A binder to this site on the SnoaL-like domain-containing protein from Sordariomycetes has to meet aromatic and aliphatic side chains while accommodating polar and charged neighbours, on a surface built from helices and strands. The binder here is a nanobody, numbered sequentially along its chain. All structures and changes in binding come from prediction, not experiment.

Target: MSEIQLNSNSVSLGDWVDELFKKIFFQPDDALSKEVFTEYIAPDLLVRYNHSRFTYDQFLDAITQGRMKDSMSIQSNDEIQAWDAPDGSGAGCVAHMSLFTLTDKQTNQAVKSSSLILANVQVRDGKRVLAELTEIAK

Starting nanobody: QVQLVESGGGLVQPGGSLRLSCVDSRSITTIATTNWYRQAPGKERELVAALSIQGDTNYADSVKGRFTISRDNAKNTVYLQMRDLKPEDTAVYYCNLYMELFNRPGPWGQGTQVTVSS

Computed backbone of the complex, before any changes:
């Protein structure tokens, strides 16, 4: 079994971000989602989501609310570009495009969605954290 | 069950004031856009005021300067303060909070009637 370890600074940035998003969004365990968010999202996070901006607390609350209503499943996830910081720390930036499905937990009705992200990953106290996220979602 | 309840309507004389309230059971005032709409009999529902997640406001021209949208996050409540009310403001008023993350609109409530009459 090849599970990506989020405490690794040597796994590719793309794989790290994919595993981060998998654990936060694309799996059914709410407690795991919150634990991973708390551990690997920077407390000073800034998210740009379409025209809106979310702080750390707003983003966590929105995820919590969304998970209460919908389950999310990934259909595809394509890395567009990655840039590794030249200091070798494991920091850098990655962009990817994903297609996913939101399924209403009560009605079982599904809608398809897509997301283009740009993730800024920093290393703080030797650990990767997501520090900025820009997203266009539809 | 997710529910949205508007309140604070009533009968008021021209020039009077009312404050409408909106509570959504999801407790999402900090993470949703909020719109107030109104619908008069025989007319289409129209947007009256909007409050973005960042706190930016937008108003229909017919109410600008007289209506103020706001929220109290501690009370999980959104308000529409209406001043200098006119007979043409008579309508059922609806709020709608929808969470922009995941592009999910919220439910509609029953609305609250505002009647401006001498």
């Amino acid at each position: 079994m090849s599970e990506i370890q989020l405490n690794s600074n040597s796994v590719s940035l793309g794989d790290w971000v994919d595993e981060l998003f998998k654990k936060i969004f694309f799996q059914p365990d709410d407690a795991l989602s919150k634990e991973v968010f708390t551990e690997y999202i920077a407390p000073d996070l800034l998210v740009r989501y379409n025209h809106s901006r979310f702080t750390y607390d707003q983003f966590l609350d929105a995820i919590t609310q969304g998970r209460m209503k919908d389950s999310m499943s990934i259909q595809s996830n394509d890395e567009i570009q990655a840039w590794d910081a030249p200091d070798g720390s494991g920091a850098g930036c990655v962009a990817h495009m994903s297609l996913f499905t939101l399924t209403d937990k009560q009605t079982n009705q599904a809608v398809k969605s897509s997301s283009l992200i740009l993730a800024n990953v920093q290393v703080r106290d030797g650990k990767r954290v997501l520090a900025e996220l820009t997203e266009i979602a539809k | 069950q997710v529910q949205l309840v508007e309140s604070g309507g009533g009968l008021v004389q021209p020039g009077g004031s009312l404050r409408l309230s909106c509570v959504d059971s999801r407790s999402i005032t900090t993470i949703a856009t909020t719109n107030w709409y109104r619908q008069a009999p025989g007319k289409e529902r129209e947007l009256v005021a909007a409050l973005s997640i960042q706190g930016d406001t937008n108003y229909a021209d017919s109410v600008k300067g007289r209506f103020t949208i706001s929220r109290d996050n501690a009370k999980n409540t959104v308000y529409l303060q209406m001043r200098d009310l006119k007979p043409e403001d008579t309508a059922v008023y609806y709020c709608n909070l929808y969470m922009e993350l995941f592009n999910r609109p919220g439910p509609w409530g029953q609305g609250t009637q505002v009647t401006v009459s001498s």

Mutations always refer to the nanobody. Each mutant is made from, and compared with, the reference: the best design so far, initially the starting sequence.

## Mutant 1: I53M/L101E

Pairing I53M in CDR2 with L101E in CDR3 is expected to give a much weaker binder. In the reference, I53 touches target F54, and L101 nestles among target Y49, F54, F59, A62 and I63. The mutant has no reliable pose. Burying a carboxylate there is plausibly costly, although the mutations cannot be separated.

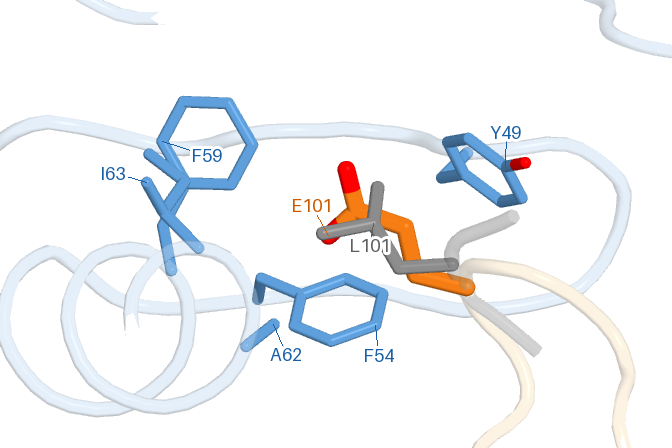
L101E beside target Y49, F54, F59, A62 and I63, with the old side chain gray, the new one orange and target residues blue. Each close-up shows one of several predicted models, with close polar atoms joined by dashes; a bond that most other predictions lack is treated as absent in the text.

## Mutant 2: I53P

I53P is expected to be a weaker binder. Again, no dependable pose emerges. Proline may disturb the CDR2 backbone as well as removing the isoleucine that meets target F54.

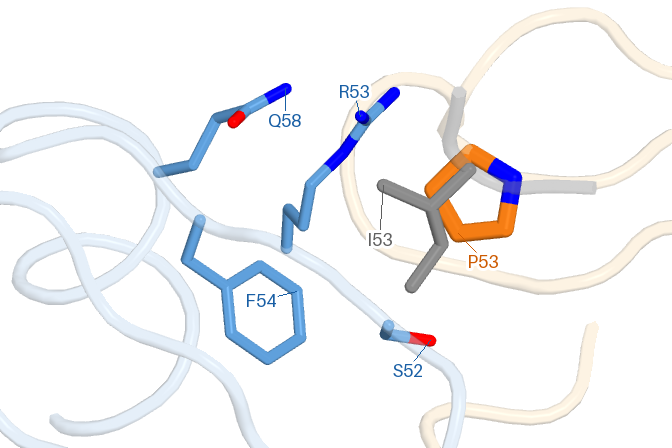
I53P with target S52, R53, F54 and Q58.

## Mutant 3: R26E

With R26E in CDR1, predicted binding is essentially unchanged. The backbone hydrogen bond to target Q65 fades to a marginal contact. CDR3 gains contacts with target N50, F54 and F100 while losing G66, which may compensate. The starting sequence remains the reference.

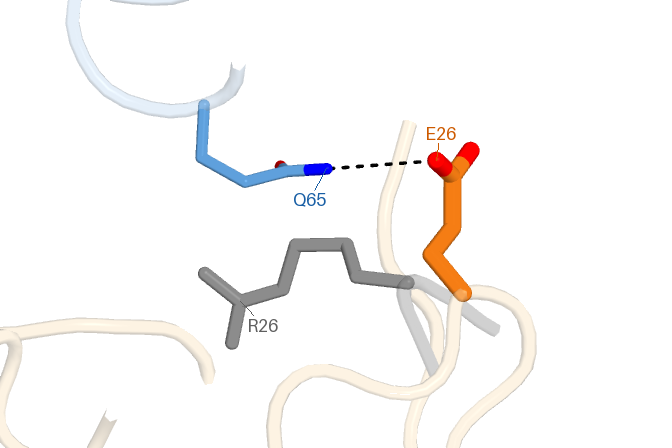
R26E near target Q65, with the old binder superposed on the new pose.

## Mutant 4: Q54D/F102W

A weaker binder is expected from Q54D in CDR2 plus F102W in CDR3. Q54 lies against target S52 and R53 and hydrogen-bonds to the R53 backbone, whereas the shorter aspartate only grazes them. Tryptophan keeps the phenylalanine's contacts with target F25, G66, M72 and L102 and adds D70. The aspartate's lost contacts are a possible cause, but neither mutation is isolated.

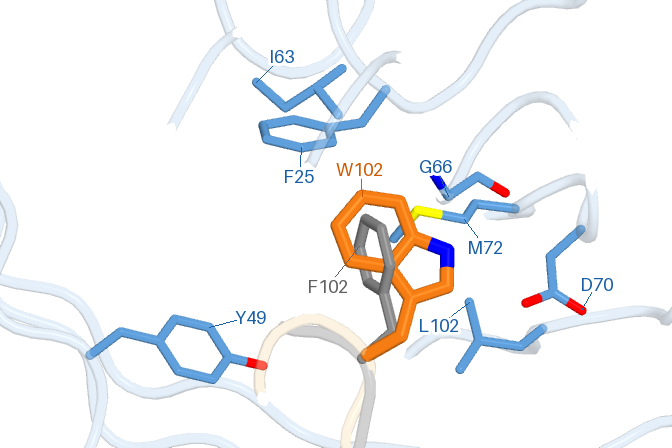
F102W among target F25, Y49, G66, D70, M72 and L102.

## Mutant 5: L101M

L101M is expected to be a stronger binder. Methionine retains target Y49, F54, F59 and A62 but gives up I63, which nanobody F102 now reaches, and nanobody I31 gains target F54. A flexible, unbranched side chain may let its neighbours settle more closely. This mutant becomes the reference.

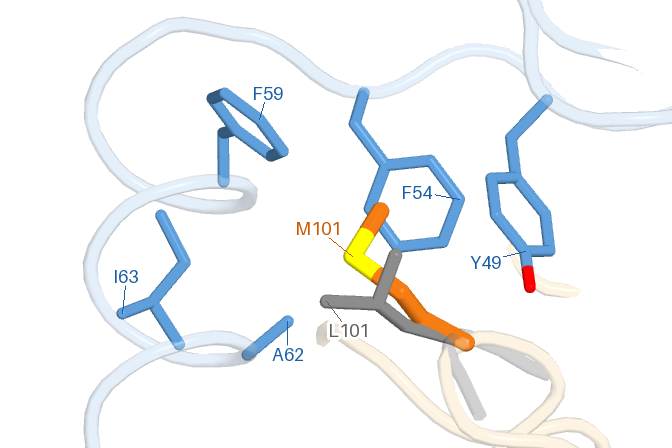
L101M with target Y49, F54, F59, A62 and I63.

## Mutant 6: T30H/R104H

T30H in CDR1 together with R104H in CDR3 is expected to yield a stronger binder. H30 preserves the backbone hydrogen bond to target Q58 and adds packing and a hydrogen bond with D61. H104 trades arginine's salt bridge with target D70 for a hydrogen bond, gains G66, and stays against K69 without the like-charge pairing. Hydrogen bonds from nanobody 104 and F102, to target L102 and Y49 respectively, are lost. Either histidine could be responsible, and both join M101 in the new reference.

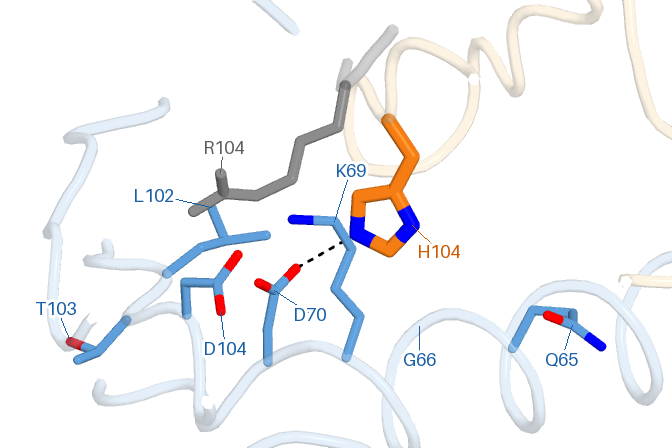
R104H near target G66, K69, D70 and L102.

## Mutant 7: R26T/I31L

The CDR1 pair R26T/I31L is expected to be a far weaker binder. T26 loses the backbone hydrogen bond to target Q65, while L31 keeps isoleucine's partners, target F54, Q58, D61 and A62. Nanobody F102 leaves target A62 and H104 leaves G66, but these shifts do not clearly explain so large an effect.

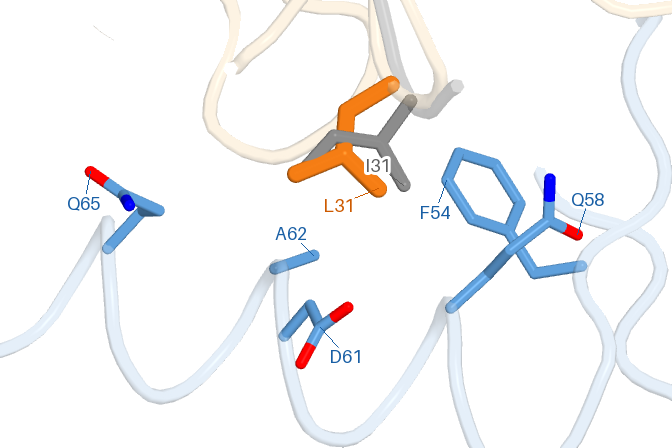
I31L with target F54, Q58, D61, A62 and Q65.

## Mutant 8: F102W/H104R

Combining F102W with the reversion H104R is expected to make a weaker binder. W102 gains target D70 but loses A62. R104 recovers the salt bridge with target D70, yet again brings positive charge close to K69. That repulsion or the bulkier ring could account for the result.

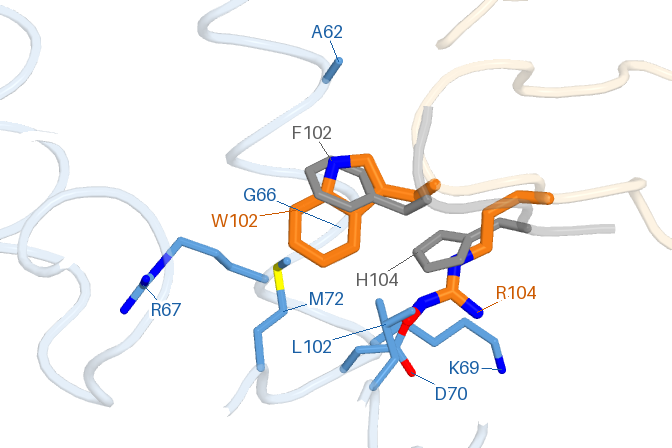
F102W/H104R near target A62, G66, K69, D70, M72 and L102.

## Mutant 9: I53L/M101A

For I53L/M101A, the expectation is a much weaker binder. L53 still meets target F54, but A101 reaches only Y49 and F54, abandoning F59 and A62. Nanobody I31 also loses target F54. An underfilled hydrophobic pocket is a likely cause, though I53L may contribute.

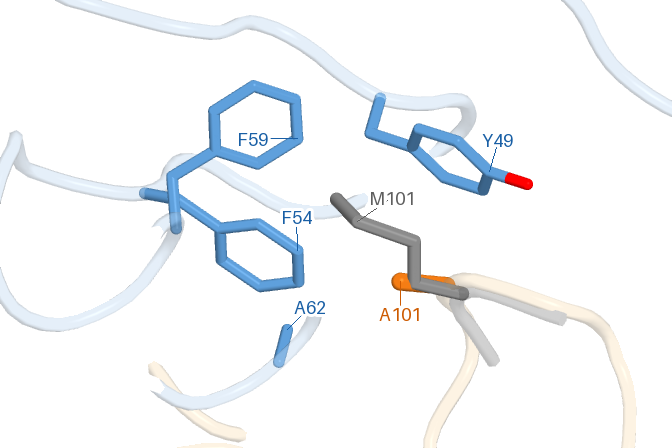
M101A with target Y49, F54, F59 and A62.

## Mutant 10: E100Y

E100Y in CDR3 is expected to be a considerably weaker binder. Glutamate's hydrogen bond to target S52 gives way to ring contacts with Y49 and H51 and a hydrogen bond to H51. These apparently cannot replace the original polar interaction.

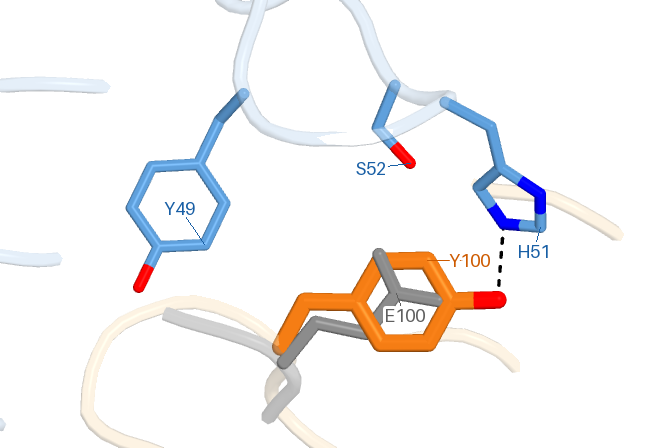
E100Y near target Y49, H51 and S52.

## Mutant 11: I31V

Trimming the side chain with I31V is expected to leave a weaker binder. Valine holds target F54 and Q58 but no longer reaches D61 or A62. Although nanobody M99 picks up target A62, isoleucine's extra carbon seems useful against this helix.

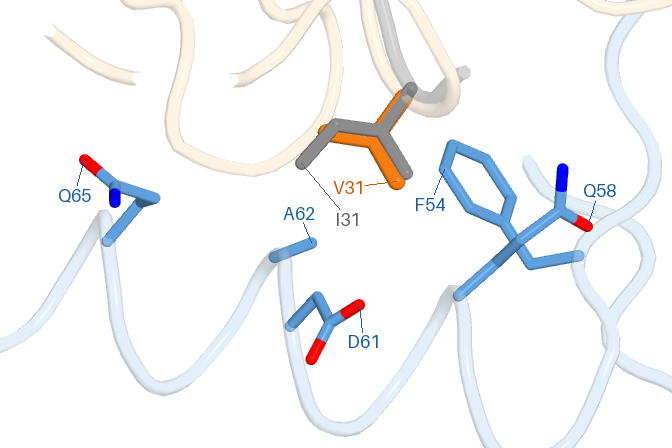
I31V with target F54, Q58, D61, A62 and Q65.

## Mutant 12: R26Q

R26Q is also expected to be a weaker binder. The backbone hydrogen bond to target Q65 disappears, as do the contacts of nanobody F102 with target A62 and H104 with G66. R26E lost the same bond without penalty in an earlier reference, so that loss alone is an incomplete explanation.

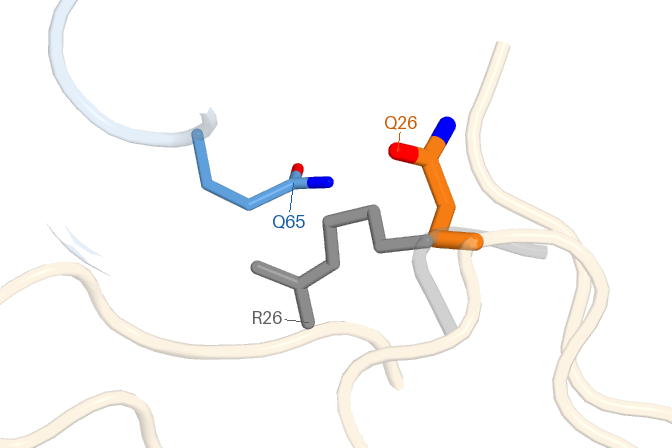
R26Q beside target Q65.

## Mutant 13: Q54F

A much weaker binder is expected with Q54F. The ring touches target S52 but loses R53, including the hydrogen bond to its backbone. This strand probably needs a polar partner, which phenylalanine cannot supply.

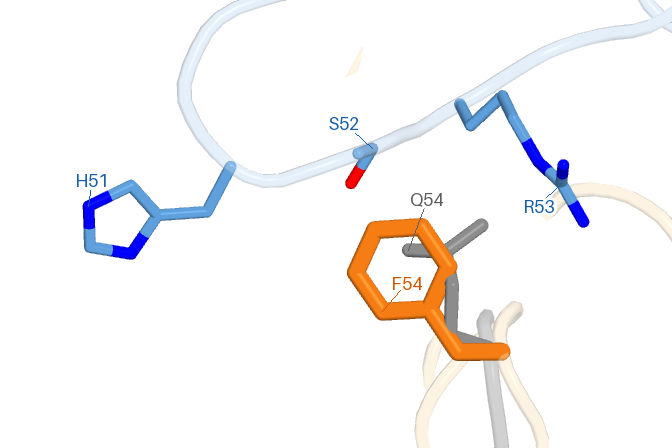
Q54F with target H51, S52 and R53.

## Mutant 14: Q54L/N103F

Q54L, accompanied by N103F in CDR3, is expected to produce a far weaker binder. L54 keeps contact with target R53 but loses S52 and the hydrogen bond. F103 rests against target A137 and K138, where asparagine only brushed K138. The result echoes Q54F, although a cost from N103F cannot be excluded.

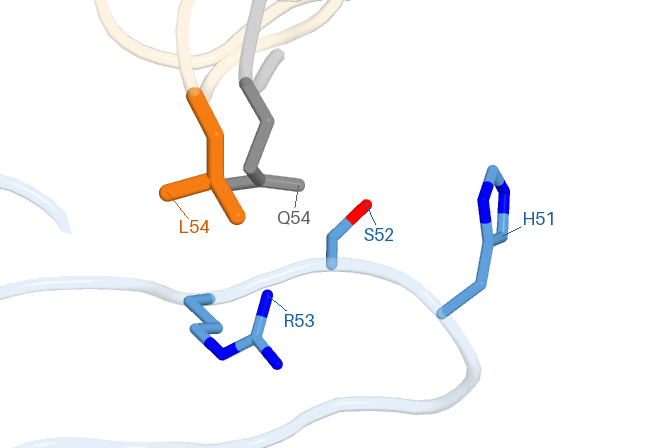
Q54L with target H51, S52 and R53.

## Mutant 15: R26Q/I31A

R26Q/I31A is expected to be a much weaker binder. Q26 again lacks the hydrogen bond to target Q65, and A31 retains only Q58, losing F54, D61 and A62. The drop exceeds that of R26Q alone, suggesting an additional cost from shortening residue 31.

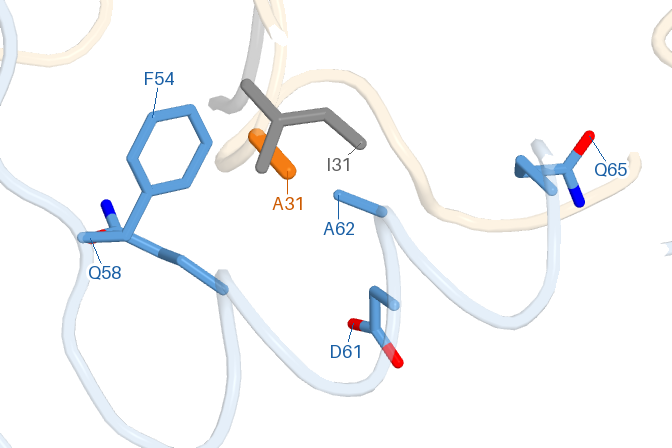
I31A with target F54, Q58, D61, A62 and Q65.

## Mutant 16: I28R/F102H

With I28R in CDR1 and F102H, the design is expected to be a markedly weaker binder. R28 still lies against target Q65. H102 keeps target M72 and L102 and makes a backbone hydrogen bond to Y49, but loses F25, A62, I63 and G66. The smaller, more polar ring probably suits this pocket poorly, though its effect is not isolated.

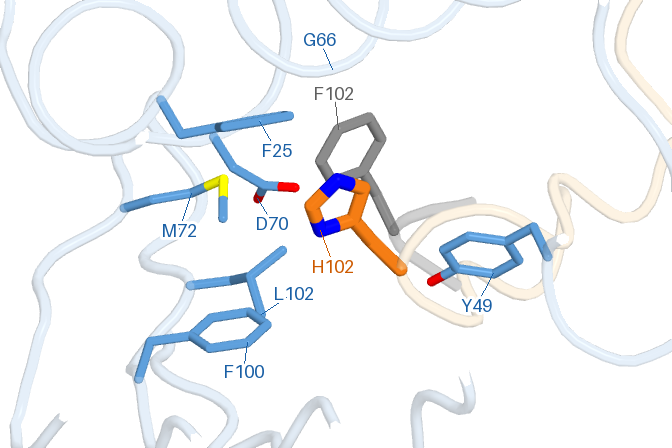
F102H among target F25, Y49, G66, M72 and L102.

## Mutant 17: I53E

I53E is expected to be a much weaker binder. Glutamate exchanges the nonpolar contact with target F54 for a hydrogen bond to S52, and neighbouring nanobody Q54 loses its bond to the target R53 backbone. A charge here seems to unsettle both CDR2 contacts.

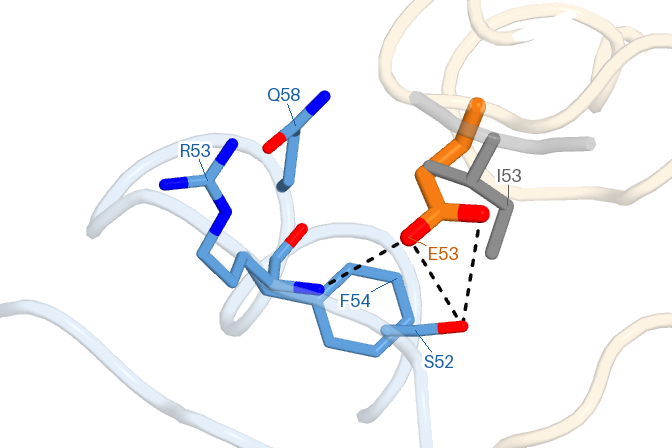
I53E with target S52, R53, F54 and Q58.

## The resulting design

The best design is mutant 6, which carries T30H/L101M/R104H relative to the start. It is expected to be a much stronger binder than the starting nanobody, with moderate confidence in the modelled interface.

Final nanobody: QVQLVESGGGLVQPGGSLRLSCVDSRSITHIATTNWYRQAPGKERELVAALSIQGDTNYADSVKGRFTISRDNAKNTVYLQMRDLKPEDTAVYYCNLYMEMFNHPGPWGQGTQVTVSS

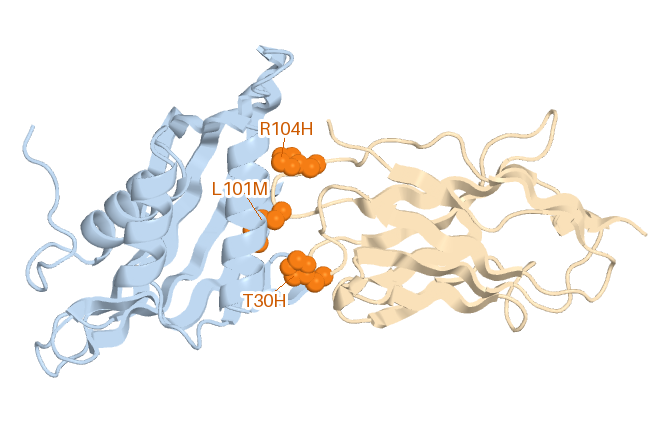
The final complex, with the target pale blue, the nanobody pale orange and side chains that differ from the start as orange spheres.

## What the target wants

The predictions favor a hydrophobic centre supplied by CDR3: methionine at 101 against target Y49, F54, F59 and A62, and phenylalanine at 102 against target F25, A62, I63, G66, M72 and L102. Isoleucines at nanobody 31 and 53 extend this packing around target F54.

At the rim, they favor polar partners: nanobody Q54 for the target R53 backbone and E100 for target S52. Histidines at 30 and 104, facing target D61 and D70, are favored as a pair. Nanobody R26 is worth retaining, although glutamate was tolerated in the starting design.

The predictions argue against shortening residue 31, placing proline or glutamate at 53, and replacing Q54 or E100 with an aromatic ring. Less directly, from double mutants, they disfavor a small or charged residue at 101 and tryptophan or histidine at 102.